Recognition of Regulator of G-protein signaling 3 by a nanobody

A surface that mixes acidic, basic and nonpolar side chains is a demanding one to bind. A partner must cover the nonpolar groups, replace the water it strips from the charged ones, and fit the shape of both. The site considered here, formed by helices and loops of Regulator of G-protein signaling 3 from Clupeocephala, poses this problem to a nanobody of 115 residues. All structures and outcomes described are model predictions, and none comes from experiment.

Target sequence: MKNRLAFLRRRNESPGSTPSGKLDKTMKSVKPTPEEALKWGESLDKLLVHKYGLAAFRAFLRTEFSEENLEFWLACEDYKKIKSQSKMASKAKKIFAEYIAIQSCKEVNLDSYTREHTKENLQNITRSCFDLAQRRIYGLMEKDSYPRFLRSELYMDLVNQKKASTTSTASSS

Starting nanobody: QVQLQESGGGLVQAGGSLRLSCAVSGITVSDVLAYWYRQAPGKQRELVAIIKYFDKTGYADSAKGRFTISRDNTKNTVYLQMDNLKPEDTAVYYCNANDQNEEYWGQGTQVTVSS

In silico complex, binder last:
């Protein structure tokens, strides 16, 4: 069984817990072809660089109460693009307070070593302050949430669009 | 070698309770994210509960208010306390853990809730 499990017509496995409004324009735009969606199964990188893929993965993570992991990863990507040292320092403190500090509202799943290492980096803020934390969270998503996403109704419906629309109902059975 | 071994399943009448255990060996349970999934006959496997680092928890709507995930670091064990069980809770329950390098699955334990 490659990365396909079963047909599911709905885009989520969580009954109504995926907020449709947060899948806004991207999910309302043209759906990817099955071929595009299949490429997302090759790596997490390919999923995250595609606008529709990113939106689908975000929706999936909400159903697993783990959206903060993706949001943190994206915040770190944006952080690394900041050119002004003062804006970088300000953003680093916000990211830490929102995602890294214990009991923060979007606290991500980090071991104590990585959390403490990231805290120490704030004493001398650089572009690389979150690199270890970001790599850990990416690894967590890649080994945990991403394989489950590839088995989800949401993903399987996108990959099997022509199968779902053309299978068996017209046949002799 | 990492092993997850579920226990505590069985037959129970509606309204009753069961406590599932997932004994973890080969890794430290506080260093992993732990999950309980279930799969009823003819249905897809679904997430029931997650316990994250620092004991943050999450629950499916069908489990909220009735089920509690926890872990005991001294016993290296993850638990799912299931109260006010309903026939719809009948399924094979699976323990799952992730340590950022690999994902591990238990064999599953059957829970059957009779009316």
């Amino acid at each position: 069984m490659k990365n396909r499990l079963a047909f599911l017509r709905r885009r989520n496995e969580s009954p109504g817990s995926t907020p449709s409004g947060k899948l806004d324009k991207t999910m309302k735009s043209v759906k990817p072809t099955p071929e595009e969606a299949l490429k997302w199964g090759e790596s997490l990188d390919k999923l995250l660089v595609h606008k529709y893929g990113l939106a689908a993965f975000r929706a999936f993570l909400r159903t697993e109460f783990s959206e903060e992991n993706l949001e943190f990863w994206l915040a770190c990507e944006d952080y690394k693009k900041i050119k002004s040292q003062s804006k970088m320092a300000s953003k680093a403190k916000k990211i830490f307070a929102e995602y890294i500090a214990i009991q923060s509202c979007k606290e991500v799943n980090l071991d104590s070593y990585t959390r403490e290492h990231t805290k120490e980096n704030l004493q001398n803020i650089t572009r690389s302050c979150f690199d270890l934390a970001q790599r850990r969270i990416y690894g967590l998503m890649e080994k945990d949430s991403y394989p489950r996403f590839l088995r989800s109704e949401l993903y399987m419906d996108l990959v099997n669009q022509k199968k779902a629309s053309t299978t068996s109902t017209a046949s002799s059975s | 070698q990492v092993q997850l071994q579920e226990s505590g399943g069985g037959l129970v009448q509606a309204g009753g309770s069961l406590r599932l255990s997932c004994a973890v060996s080969g890794i430290t349970v506080s260093d992993v994210l732990a999950y309980w999934y279930r799969q009823a006959p003819g249905k897809q496997r679904e997430l029931v509960a997650i316990i994250k680092y620092f004991d943050k928890t999450g629950y499916a709507d069908s489990a909220k208010g009735r089920f509690t995930i926890s872990r005991d670091n001294t016993k290296n064990t993850v638990y799912l306390q299931m109260d006010n069980l309903k026939p719809e809770d009948t399924a094979v329950y699976y323990c799952n853990a992730n340590d950022q390098n690999e994902e591990y699955w238990g064999q599953g334990t059957q829970v059957t809730v009779s009316s």

Residues are numbered sequentially along each chain, without an antibody numbering scheme. Each mutant is made from, and compared with, the best design so far, called the working design.

1. The first mutant combines K52R in CDR2 with N98D in CDR3. Binder K52 forms a salt bridge with target E68, hydrogen-bonds to the backbone of target F65 and touches target N109, while binder N98 rests on target D144. Relative to the starting design, the pair makes a better predicted binder, which becomes the working design. The pose shifts: R52 lies against target S66, D98 forms salt bridges with target R148 and R151, and binder Y53 gains contact with target K143 and a hydrogen bond to target D144. Pairing a carboxylate with two arginines plausibly helps, though neither mutation is tested alone.

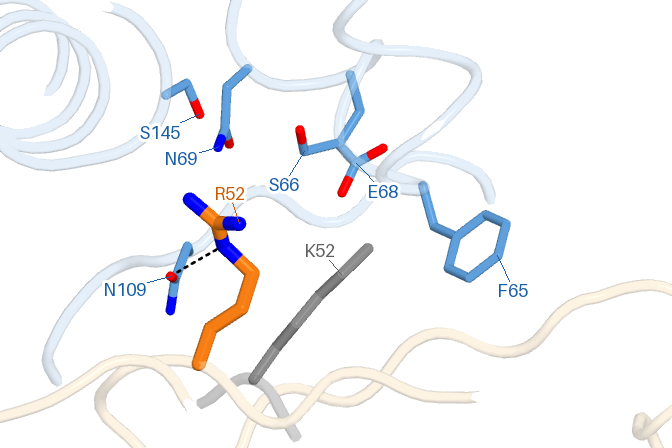
K52R near target F65, S66, E68 and N109, with the old side chain gray, the new one orange and target residues blue. Each close-up shows one of several predicted models, with close polar atoms joined by dashes; the discussion ignores those that don't recur across predictions.

2. K56I and Y59L both alter CDR2. Binder K56 makes a salt bridge to target E68, hydrogen-bonds to the backbone of target E107 and lies along target V108 and N109; binder Y59 only grazes target F65. The change sharply decreases predicted affinity and is discarded. No reliable pose emerges. Isoleucine can make neither of lysine's polar bonds, a likely cause, although Y59L may contribute.

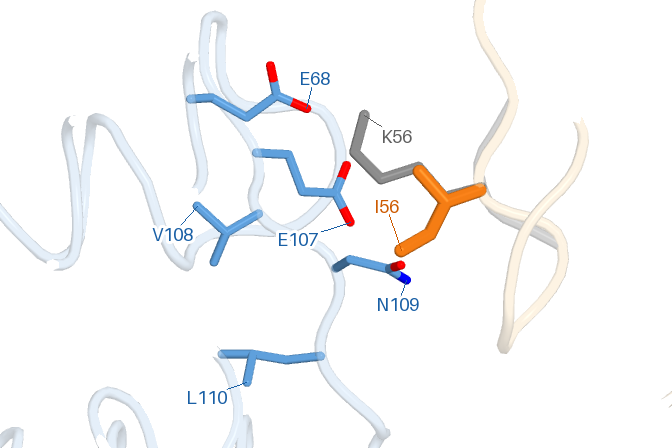
K56I in an overlay with target E68, E107, V108 and N109.

3. K56Y replaces the same lysine, and Q100D replaces a CDR3 glutamine that leans on target K143. Per the model, these mutations greatly lower affinity, and they are not kept. The nanobody cannot be placed with confidence. An aspartate might attract target K143, but it also adds negative charge near target D144, while tyrosine cannot preserve the salt bridge to target E68.

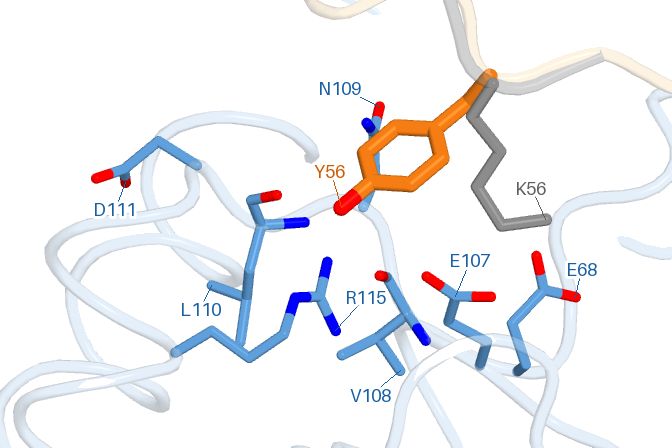
K56Y in an overlay with target E68, E107, N109 and D111.

4. G58F and Y59L change adjacent binder residues that each brush target F65. With them, predicted binding comes out far weaker than for the working design. There is no dependable structure to inspect, but a phenyl ring may simply lack room where glycine has no side chain.

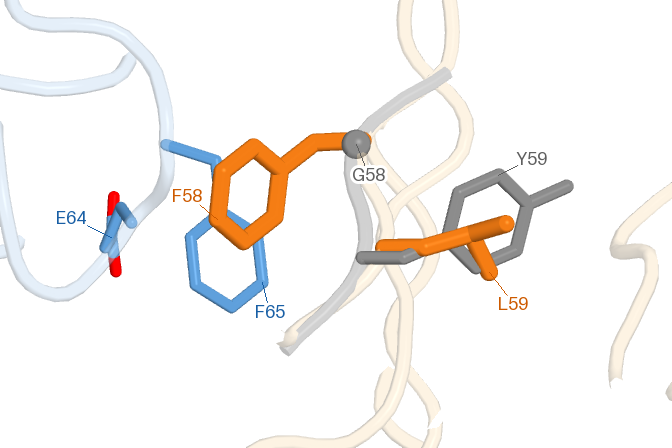
G58F and Y59L in an overlay with target E64 and F65.

5. L33R replaces a CDR1 leucine lying against target D144, and Y59F removes the hydroxyl from the tyrosine at the edge of target F65. Set against the working design, the mutant is computed to be much worse. Its pose is uncertain. Arginine could in principle pair with the aspartate, so its length may be the obstacle, or the lost hydroxyl may matter.

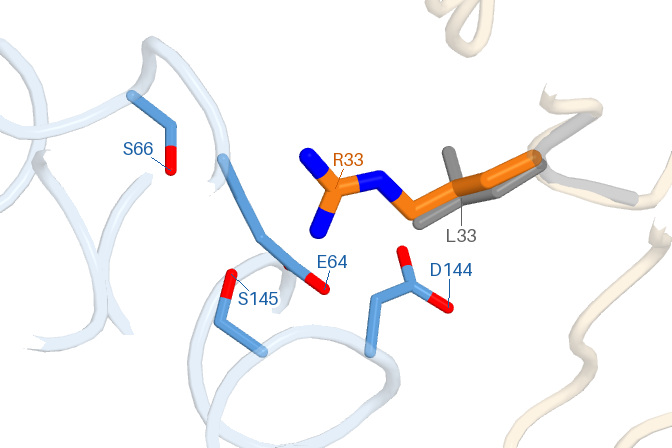
L33R in an overlay with target E64, S66, D144 and S145.

6. R52L alone replaces the binder arginine that rests on target S66. The predicted verdict is a severely impaired binder. No trustworthy pose is found. With target S66 and E68 nearby, this position probably needs a polar side chain, and leucine offers neither charge nor hydrogen bonds.

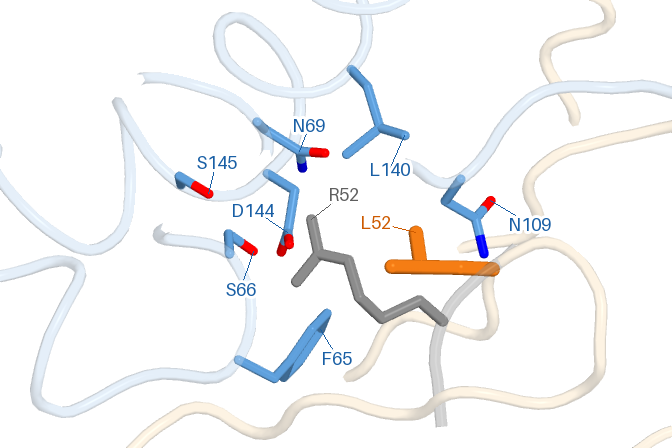
R52L near target F65, S66, N69 and N109.

7. Y53H changes a CDR2 tyrosine that contacts target L140, K143 and D144, hydrogen-bonding to the last and, through the backbone, to target N109. Relative to the working design, it makes a far better predicted binder and is carried forward. H53 keeps both hydrogen bonds and still touches target L140 and K143. As the pose shifts, binder I50 and A60 reach target F65 and binder Q100 hydrogen-bonds to target D144, while binder E103 loses a salt bridge to target R151. The smaller ring seems to let the surfaces settle together more favorably.

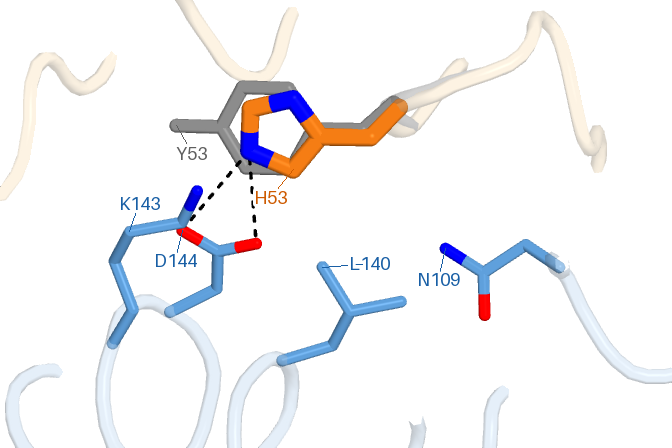
Y53H in an overlay with target N109, L140, K143 and D144.

8. F54W enlarges a CDR2 ring that covers target N109, L110 and D111, and K56T removes the lysine bonded to target E68 and E107. The change steeply decreases modelled affinity and is dropped. No convincing complex results. Tryptophan may be too large, but replacement of binder K56 is again associated with a heavy loss.

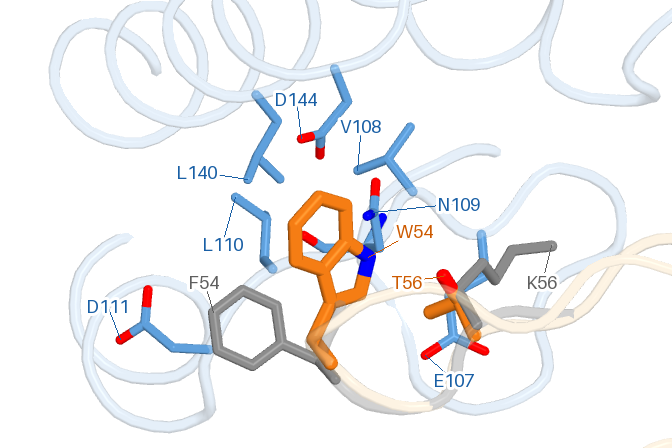
F54W and K56T in an overlay with target E107, N109, L110 and D111.

9. Q100K and N101L lie in CDR3. Binder Q100 touches target K143 and hydrogen-bonds to target D144, whereas binder N101 has no lasting contact. Per the model, the pair probably lowers affinity, so the working design stands. K100 still meets target K143 but loses the hydrogen bond, and L101 finds no partner. The missing bond and the proximity of two positive charges could both contribute.

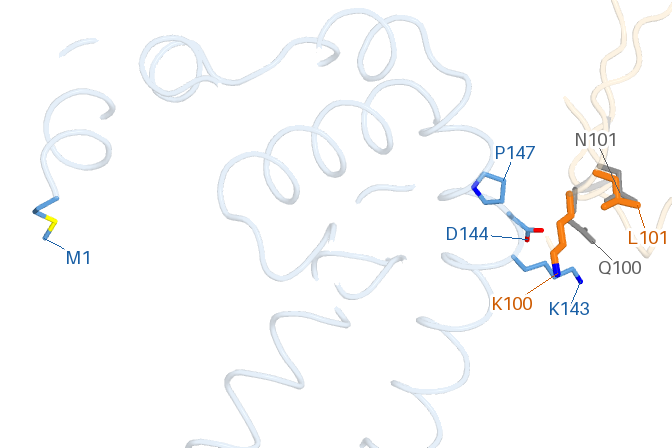
Q100K and N101L near target K143, D144 and P147.

10. H53K replaces the histidine that engages target N109, L140, K143 and D144, and E102R reverses a CDR3 charge that has no regular partner. Predicted binding comes out about equal to that of the working design, which is retained. K53 keeps the backbone bond to target N109 and the contact with target L140, and R102 skims target R151. The histidine's bond to target D144 may therefore be dispensable, unless the two mutations offset each other.

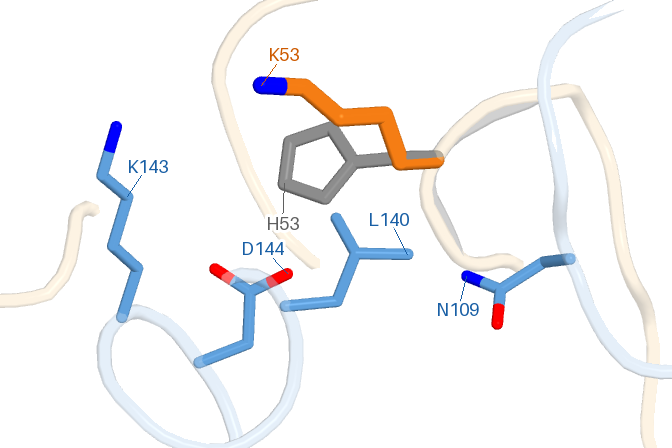
H53K near target N109, L140, K143 and D144.

11. L33V shortens the leucine on target D144, and F54Y adds a hydroxyl to the ring over target N109, L110 and D111. Set against the working design, this mutant is computed to be better and takes its place. V33 still touches target D144, and Y54 covers target L110 and D111. In the shifted pose, binder N96 gains a hydrogen bond to target R148, while binder A60 leaves target F65 and binder Q100 loses its bond to target D144. The gain may come from this reseating, which either mutation could cause.

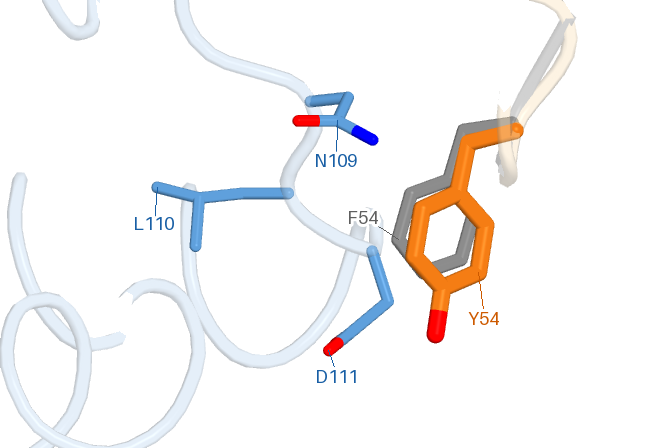
F54Y in an overlay with target N109, L110 and D111.

12. I50F and Y59T alter two CDR2 residues facing target F65, the isoleucine packed against it and the tyrosine scarcely in reach. The predicted verdict is a greatly impaired binder. The model offers no credible pose. Phenylalanine may overfill a space that isoleucine fits, or the tyrosine may be needed to support the binder's own structure.

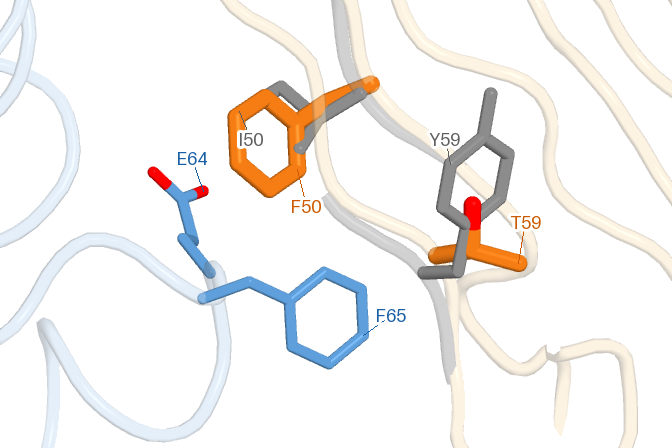
I50F and Y59T in an overlay with target E64 and F65.

13. A34M enlarges a CDR1 residue with no persistent target contact. Relative to the working design, it makes an equivalent predicted binder and is not adopted. Methionine also stays clear of the target, which presumably explains the indifference.

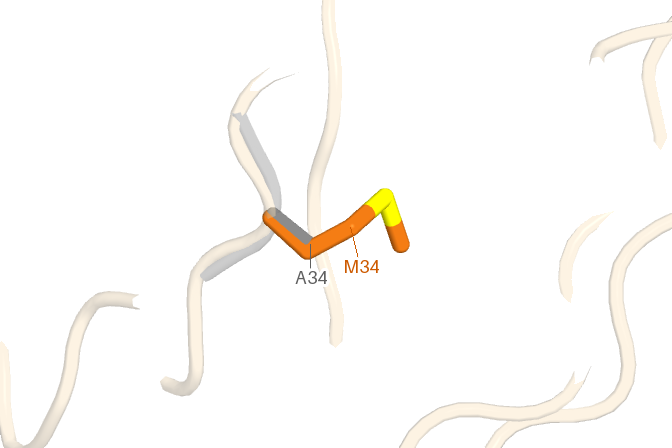
A34M, with no target residue close enough to draw.

14. E102R now appears alone, at a binder position that still lacks a steady partner. The change does not appreciably alter predicted affinity, and glutamate stays. The arginine makes no lasting contact either, suggesting that charge here matters little.

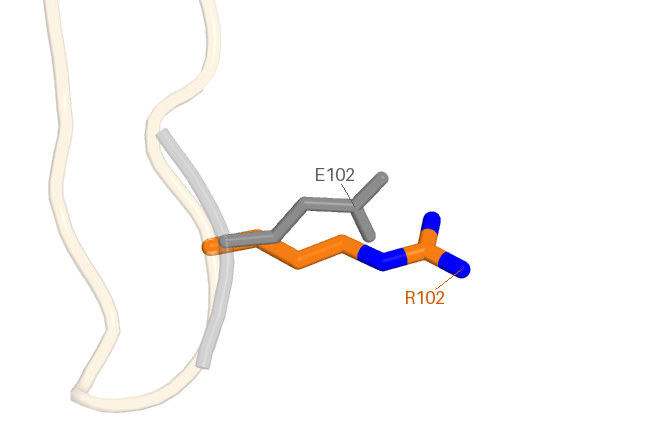
E102R, with no target residue near enough to be shown.

15. G58L puts a branched side chain on the binder glycine that brushes target F65. Per the model, it greatly lowers affinity and is rejected. The bound position is left undetermined. This single mutation strengthens the inference from mutant 4 that bulk is unwelcome here, whether through crowding or through strain on the backbone.

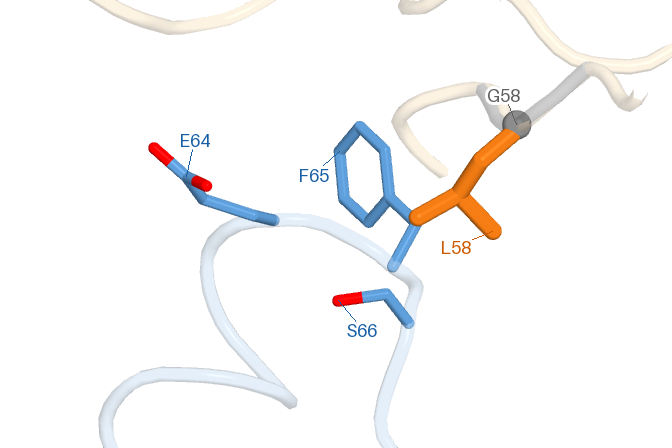
G58L in an overlay with target E64, F65 and S66.

16. D99H and E103A remove two acids from CDR3. Binder D99 has no consistent target contact, while binder E103 now forms a salt bridge with target R148. Predicted binding comes out stronger than for the working design, and both mutations are kept. H99 remains unengaged and A103 just reaches target R151. Binder N101 gains contact with target P147 and a backbone hydrogen bond to target R151, as binder Q100 leaves target K143. A rearranged loop may more than repay the lost salt bridge.

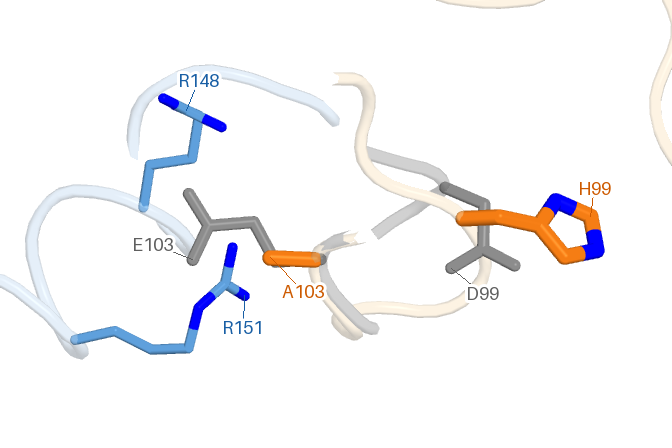
E103A and D99H with target R148 and R151.

17. R52E reverses the charge of the arginine that lies on target S66 and by now forms a salt bridge with target E68. Set against the working design, the mutant is computed to be worse. E52 touches target N109 and sits close to the like charge of target E68. Binder H53 loses its backbone bond to target N109, although binder K56 gains packing against target E68 and V108. Repulsion in place of attraction is the likely cost.

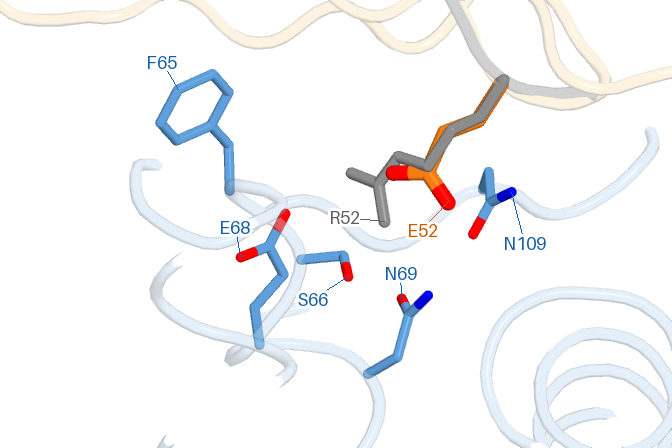
R52E near target S66, E68 and N109.

18. Y54F takes the hydroxyl back off the binder ring, which at this stage covers target N109, L110 and D111. The predicted verdict is an equivalent binder, and tyrosine stays. Phenylalanine makes the same contacts, so the ring appears to do the work. This hints that L33V mattered more in mutant 11, although the background has since changed.

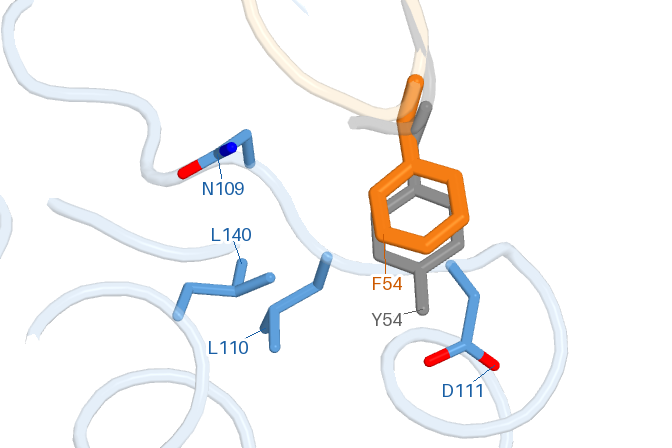
Y54F near target N109, L110 and D111.

The best design overall is mutant 16, which carries L33V, K52R, Y53H, F54Y, N98D, D99H and E103A and is predicted to bind far better than the starting nanobody.

Final sequence: QVQLQESGGGLVQAGGSLRLSCAVSGITVSDVVAYWYRQAPGKQRELVAIIRHYDKTGYADSAKGRFTISRDNTKNTVYLQMDNLKPEDTAVYYCNADHQNEAYWGQGTQVTVSS

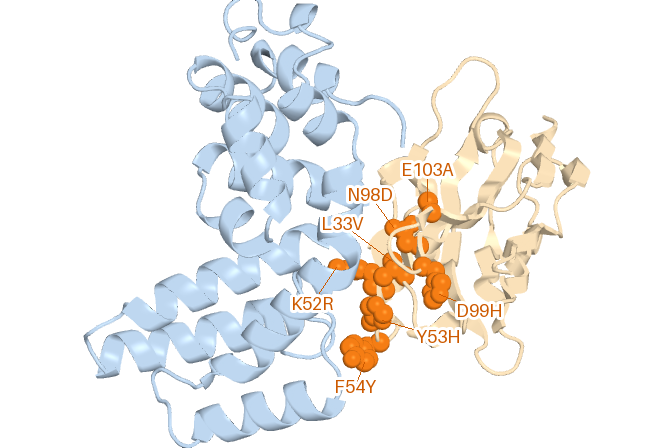
The final complex, with the target pale blue, the binder pale orange and side chains that differ from the start as orange spheres.

The predictions favor a binder that matches charge locally. Target E68 is met by binder R52 and K56, while target R148 and R151 are met by binder D98. Binder Y35, Y37 and N96 add hydrogen bonds to target R148, and binder N101 adds a backbone bond to target R151.

Around these charges, the predictions favor a close fit without excess bulk. Binder L47 and I50 supply aliphatic contact with target F65, and a compact valine at binder position 33 rests on target D144. Position 53 does better with histidine than with tyrosine beside target L140, and position 54 accepts either phenylalanine or tyrosine over the target loop from N109 to D111.

The clearest things to avoid in the binder are leucine or glutamate at position 52 and bulk in place of G58. Every mutant that replaces K56 or Y59 is also predicted to bind far worse, as are those carrying L33R or I50F. Because those mutations come only in pairs, their individual costs remain uncertain, and the predictions favor steering clear of them all.